Designing a nanobody against a Triticinae BTB domain-containing protein

A surface where hydrophobic side chains lie among acids and bases poses a chemical problem: a binder must cover the oily parts without burying charges that have no partner. The target here, a BTB domain-containing protein from Triticinae, presents such a site, built mostly from helices. All structures and binding outcomes below are computed rather than measured in a laboratory.

Target sequence: MQPAVFRALLHFIYTDSLPGGEDEDTEMAQLLLVAADRYAMERLKLVCQSILCKDLNVDTVATTLALADQHNCDELKDGCLEFIEISDTNAMDDVVATQGFKDLKVTCPSLIVDALEKRRKFRKA

Starting nanobody: QVQLVESGGGLVQAGGSLRLSCAASGSISDILYQGWYRQAPGKQRELVATIRANEYKNYADSVKGRFTISRDNAKNTVYLQMNSLKPEDTAVYYCRHFEFGPGGSSSYWGQGTQVTVSS

Folding the sequences together gives this model.
């Protein structure tokens, strides 16, 4: 565990809040989500999901979707899938070009199929 | 609980403009995104535009360059500026407000406002 993650965990235990509050960066929120899931810190897990979902963009959505699936974050997973569903053509091209999307194709191709099929149905309407 | 009130719809000639407003009231917290959808008679409801808490904006291909979504956080109001309107833009326009926070997620819809574009 990185020292910064451990300090943030301790801060949360003592204060019921994160040092950066709602402004924690995406990488820290990801690391804290993994730690929160590992140590069964349910409230921290929900706080991290909220931060990650609010910070979604074309560069982060695929990595966040993978993380949400791995850690059983159903609401965050649904938020990522909806981001992909409603993305325009240019945004989707940017998502597909990310390393996170390429990694997801290897680690969980069924998520890719589900996302693309849902998007296909939505955009044909 | 969040309540959404749309306004600004009406009848306009092709090439004209309208500005839709969606005022949100109630216990507003943890906004993830807000947006506009539309439903023409006999068609499925479709996305028009969204704006996220981080100001990321998304538009349907059919409205890019003509419509602009914006938000006034002080008034808890989302706007859709619709320019160069076409008869095919005729629909009921719905505002959506999606919240996601530590208590979970919630989706709210307005009752809709009619936009009619005549030739």

Every mutation is in the nanobody, whose binding loops are CDR1, CDR2 and CDR3. Each design is made from, and compared with, the baseline, meaning the best design so far.

1. Problem: What does Ile31→Glu + Leu32→Phe do in CDR1? Solution: It ranks worse and is dropped. Leu32 rests against target Cys53 and Lys54, and Ile31 grazes that lysine. The variant cannot be placed reliably, so neither the added charge nor the larger ring can be singled out.

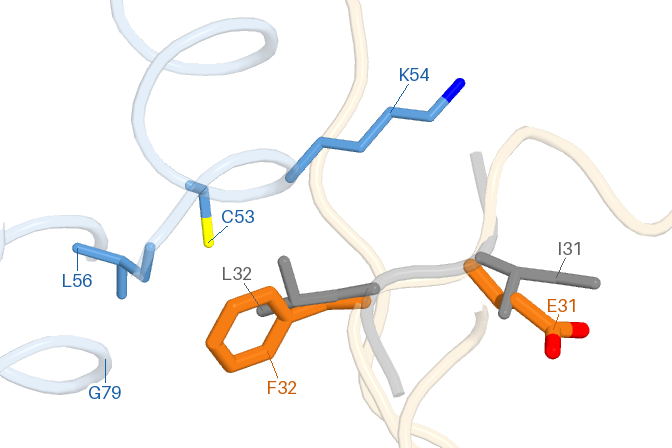
Ile31→Glu + Leu32→Phe near target Cys53, Lys54, Leu56 and Gly79, with old side chains gray, new ones orange and target residues blue. Here and below, any dashes link polar atoms that lie close in one sampled model; a bond that most other predictions lack is treated as absent in the text.

2. Problem: How does Arg52→Val + Tyr56→Val fare in CDR2? Solution: The calculation disfavors it, and the baseline stays. Arg52 hydrogen-bonds to the target's Cys53 backbone, Tyr56 covers target Val58, and both meet target Phe83. Valines are probably too short to replace them, though the new pose is uncertain.

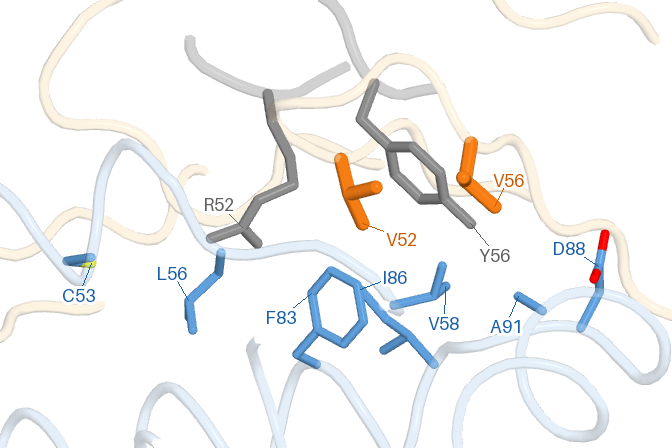
Arg52→Val + Tyr56→Val near target Cys53, Val58 and Phe83.

3. Problem: What follows from Leu32→Ile in CDR1? Solution: It is expected to enhance affinity and becomes the baseline. Both isomers lie against target Cys53 and Lys54. Branching closer to the backbone may fit better, but the contacts do not explain the gain.

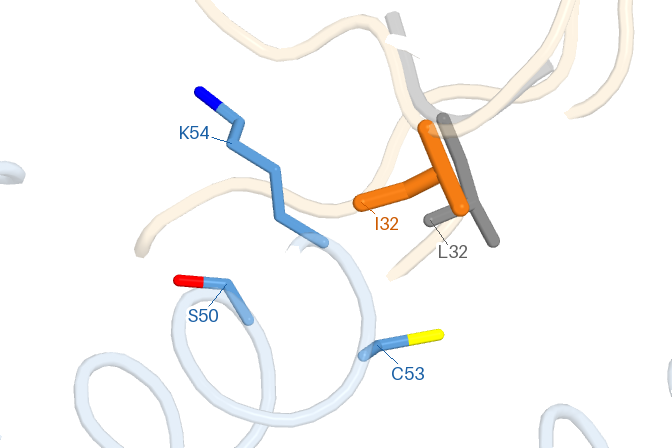
Leu32→Ile beside target Ser50, Cys53 and Lys54.

4. Problem: What about Asn58→Met + Arg96→Val, in CDR2 and CDR3? Solution: It ranks about the same and is not kept. Methionine trades hydrogen bonds to the backbone of target Ile86 and Asp88 for packing against target Phe83, Ile86 and Ser87. Valine loses the salt bridge to target Glu82, while the binder's Phe100 backbone gains a hydrogen bond to target Ser50. Gains and losses may cancel.

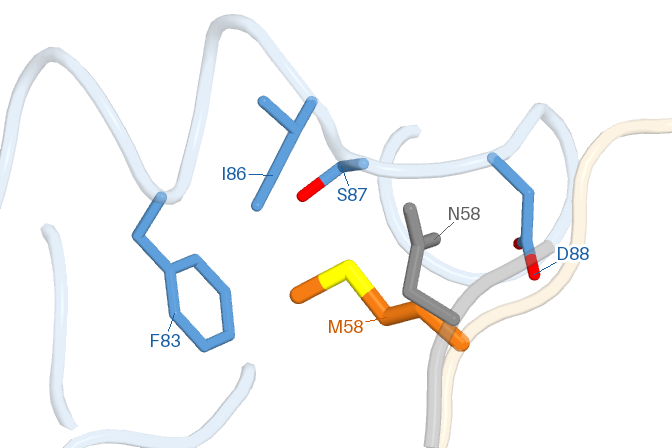
Asn58→Met beside target Phe83, Ile86, Ser87 and Asp88.

5. Problem: How does CDR2 respond to Tyr56→Trp + Asn58→Tyr? Solution: The pair is predicted to be very damaging and is discarded. In the baseline, Tyr56 lies on target Val58 and Phe83, and Asn58 bonds to the target backbone. Two larger side chains may crowd this patch, but no dependable pose is available to confirm it.

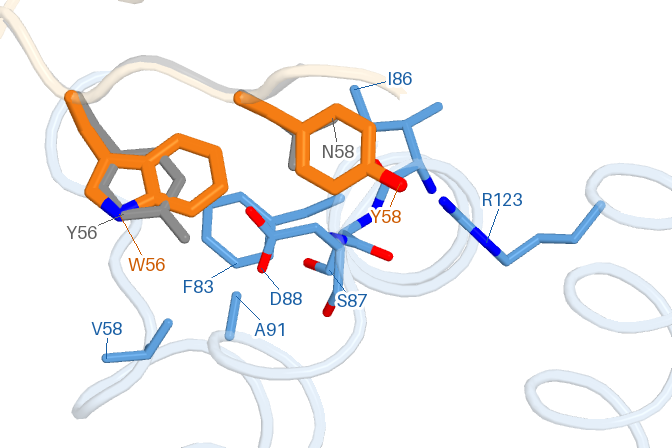
Tyr56→Trp + Asn58→Tyr laid onto the earlier pose, near target Val58, Phe83, Ile86 and Asp88.

6. Problem: What is the effect of Arg52→Tyr alone in CDR2? Solution: It ranks far worse, so the baseline stands. The variant's placement is unresolved. A rigid, neutral ring plausibly cannot copy arginine, which both leans on target Phe83 and hydrogen-bonds to the target's Cys53 backbone.

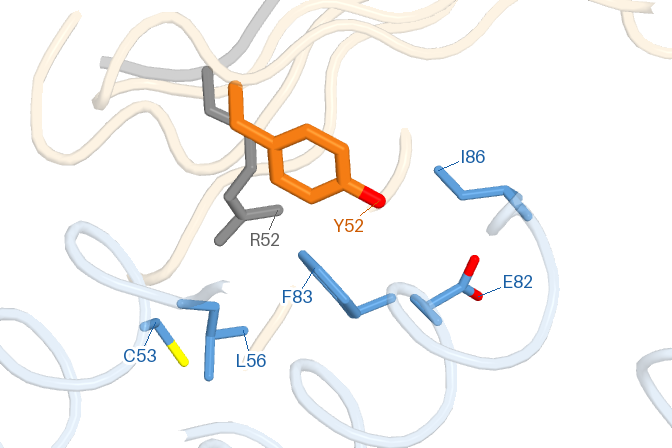
Arg52→Tyr near target Cys53, Leu56 and Phe83.

7. Problem: How does Asp30→Asn + Phe98→Lys, in CDR1 and CDR3, compare? Solution: It is computed to be favorable, and both mutations are carried forward. In the baseline, Asp30 sits near the like charge of target Glu22, a repulsion that neutral asparagine should relieve. Phe98 only brushes target Cys53, whereas Lys98 forms a salt bridge with target Glu82. The binder's Phe100 backbone also gains a hydrogen bond to target Ser50. Better charge matching is a likely cause, though neither mutation is tested alone.

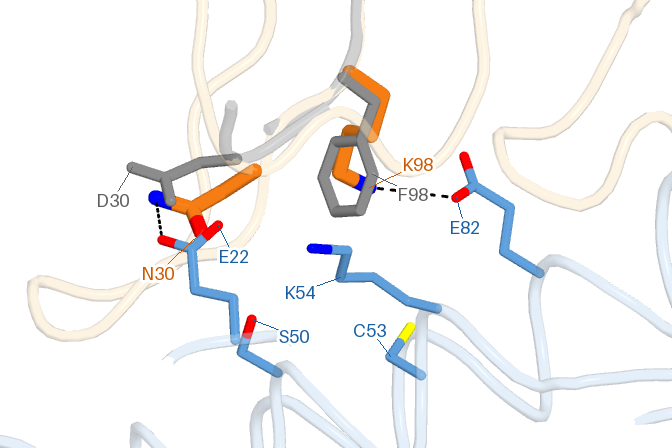
Asp30→Asn + Phe98→Lys with target Glu22, Cys53, Lys54 and Glu82.

8. Problem: What does Gly101→Asp do in CDR3? Solution: It is predicted to be tolerated, without displacing the baseline. Faint contact with target Leu46 and Ser50 gives way to faint contact with target Glu75. Binder Tyr56 picks up target Asn57, perhaps offsetting the loss of Ile32's packing against target Lys54 and Phe100's hydrogen bond to target Ser50.

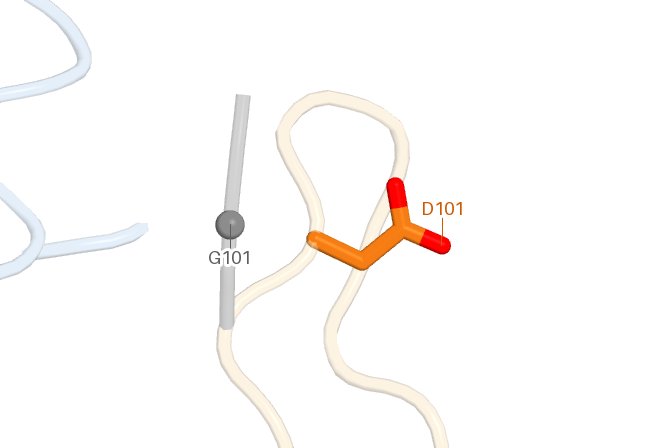
Gly101→Asp, with the old binder laid onto the new pose and no target residue close enough to draw.

9. Problem: What comes of Tyr33→Leu + Gly103→Asp, in CDR1 and CDR3? Solution: The calculation favors it, making it the new baseline. Tyr33 packs against and hydrogen-bonds to target Glu82, which leucine scarcely reaches, and neither residue at position 103 has a stable partner. Binder Phe100 gains packing with target Leu46, and the Ser105 backbone bonds to target Glu75. However, Ile32's packing against target Lys54 and Phe100's bond to target Ser50 are lost. CDR3 may settle differently, but the contacts give no clear explanation.

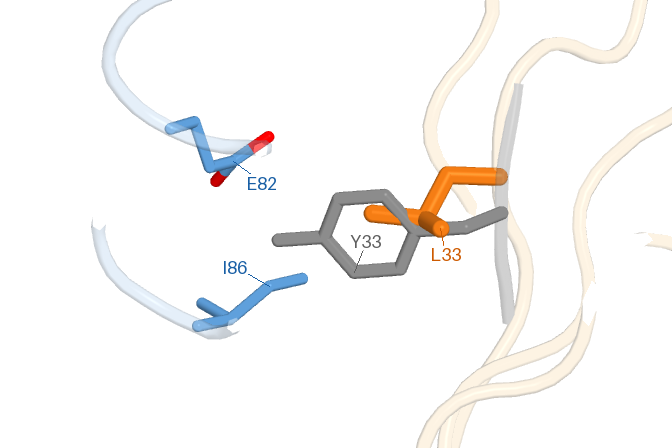
Tyr33→Leu beside target Glu82 and Ile86.

10. Problem: How does Arg52→Tyr + Pro102→Glu, in CDR2 and CDR3, fare? Solution: It is expected to reduce affinity and is set aside. Tyrosine meets target Phe83 and Ile86 but lacks arginine's contact with target Leu56 and its bond to the target's Cys53 backbone. Position 102 skims target Leu46 either way. As in design 6, losing arginine is the likely cost.

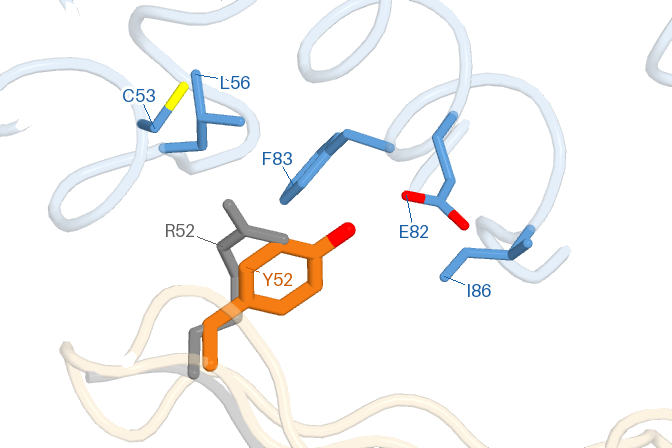
Arg52→Tyr among target Cys53, Leu56, Phe83 and Ile86.

11. Problem: What happens with Glu99→Ile in CDR3? Solution: The ranking is essentially unchanged, and the baseline stays. Neither side chain holds a lasting target contact, which may be why removing the charge matters little.

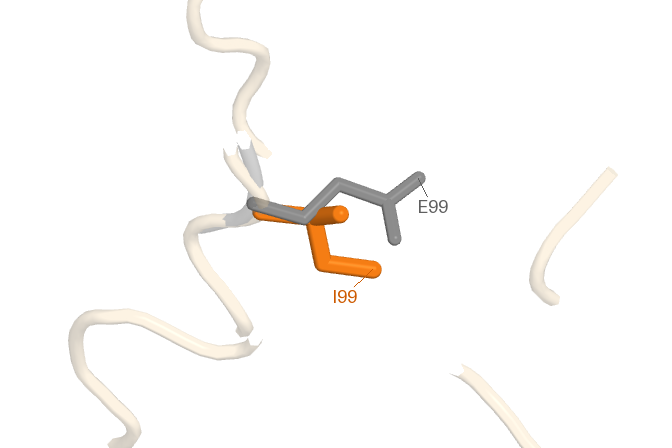
Glu99→Ile, with no target residue near enough to show.

12. Problem: How does CDR3 take Pro102→Glu + Ser107→Asn? Solution: The pair is computed to be neutral and is not adopted. Glu102 grazes target Leu46, as proline does, and also target Arg43, while position 107 remains unengaged. This further implicates Arg52→Tyr in design 10.

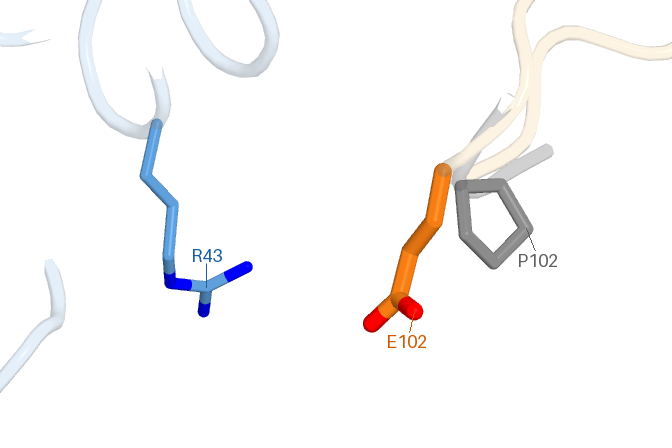
Pro102→Glu near target Arg43.

13. Problem: What is the effect of Ile31→Val in CDR1? Solution: It ranks about level with the baseline, which is retained. Both residues only just reach target Lys54, so the extra carbon probably contributes little.

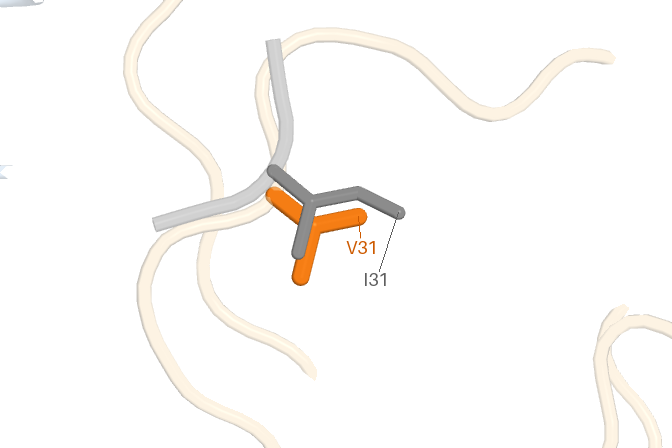
Ile31→Val, with no target residue in drawing range.

14. Problem: What does Lys57→Ile do in CDR2? Solution: Predicted affinity hardly changes, and lysine stays. Although its neighbors Tyr56 and Asn58 engage the target, position 57 makes no consistent contact with either side chain.

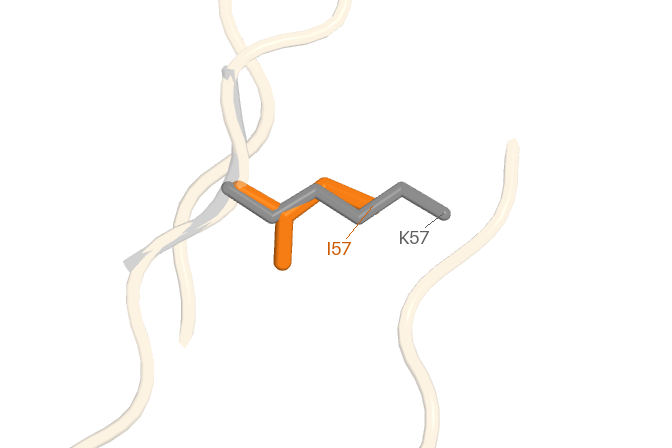
Lys57→Ile, with no target residue close enough to appear.

15. Problem: How does Gly104→Leu fare in CDR3? Solution: It is neither favored nor disfavored, and is not kept. Glycine lightly touches target Leu46 and Glu75, while leucine finds no steady partner. Binder Ile32 gains packing with target Lys54, as do Leu47 and Asn58 with target Ile86. This may balance the loss of Phe100's contact with target Leu46 and Ser105's hydrogen bonds to target Glu75.

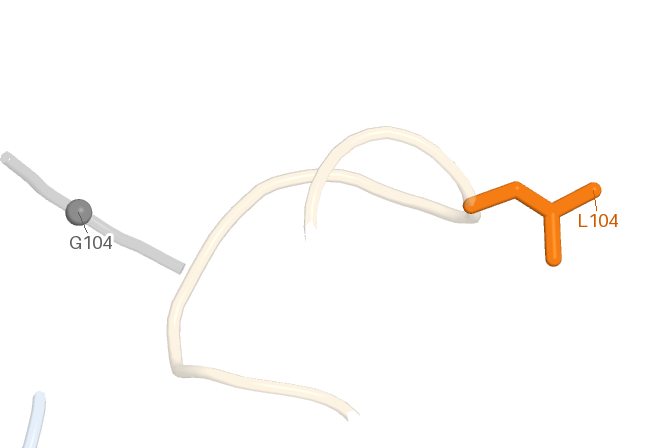
Gly104→Leu, with the target too distant to draw.

16. Problem: What follows from Pro102→Asp in CDR3? Solution: It ranks about the same, leaving the baseline in place. Aspartate, like proline, makes only glancing contact with target Leu46, suggesting a permissive edge of the interface.

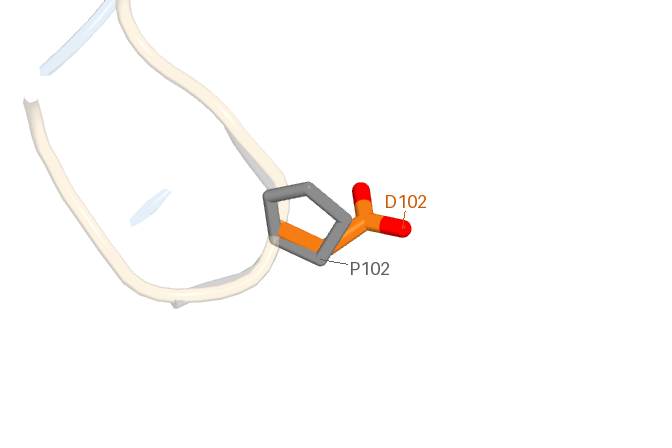
Pro102→Asp, with no target residue near enough to include.

The best design overall is design 9, which carries Asp30→Asn + Leu32→Ile + Tyr33→Leu + Phe98→Lys + Gly103→Asp. It ranks far better than the starting nanobody, and its interface is predicted with moderate confidence.

Final nanobody: QVQLVESGGGLVQAGGSLRLSCAASGSISNIILQGWYRQAPGKQRELVATIRANEYKNYADSVKGRFTISRDNAKNTVYLQMNSLKPEDTAVYYCRHKEFGPDGSSSYWGQGTQVTVSS

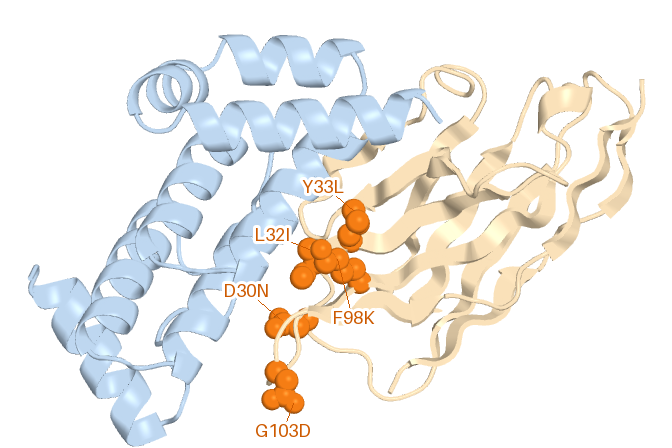
The final complex, with the target pale blue, the binder pale orange and side chains that differ from the start as orange spheres.

Against this target, the predictions favor a CDR2 that combines packing with hydrogen bonds to the target backbone. Arg52 is the clearest case, bonding to target Cys53 while lying against target Leu56 and Phe83. Tyr56 covers target Val58 and Phe83, and Asn54 and Asn58 add backbone bonds, although methionine at 58 is tolerated alongside Arg96→Val.

Around this center, the calculation prefers isoleucine at binder position 32, against target Cys53, and the combination of neutral Asn30 with positive Lys98, which joins Arg96 at target Glu82. In the final model, binder Phe100 lies along the target helix from Leu46 to Cys53, Ser105 bonds to target Glu75, and framework Asp61 and Lys64 pair with target Arg123 and Asp88, respectively. These four binder positions are untested by mutation.

Binder positions 57, 99, 101, 102, 104 and 107 accept the substitutions tried without predicted benefit, as does valine at 31. The predictions argue against replacing Arg52 with tyrosine, shrinking 52 and 56 together, enlarging 56 and 58 together, or combining glutamate at 31 with phenylalanine at 32.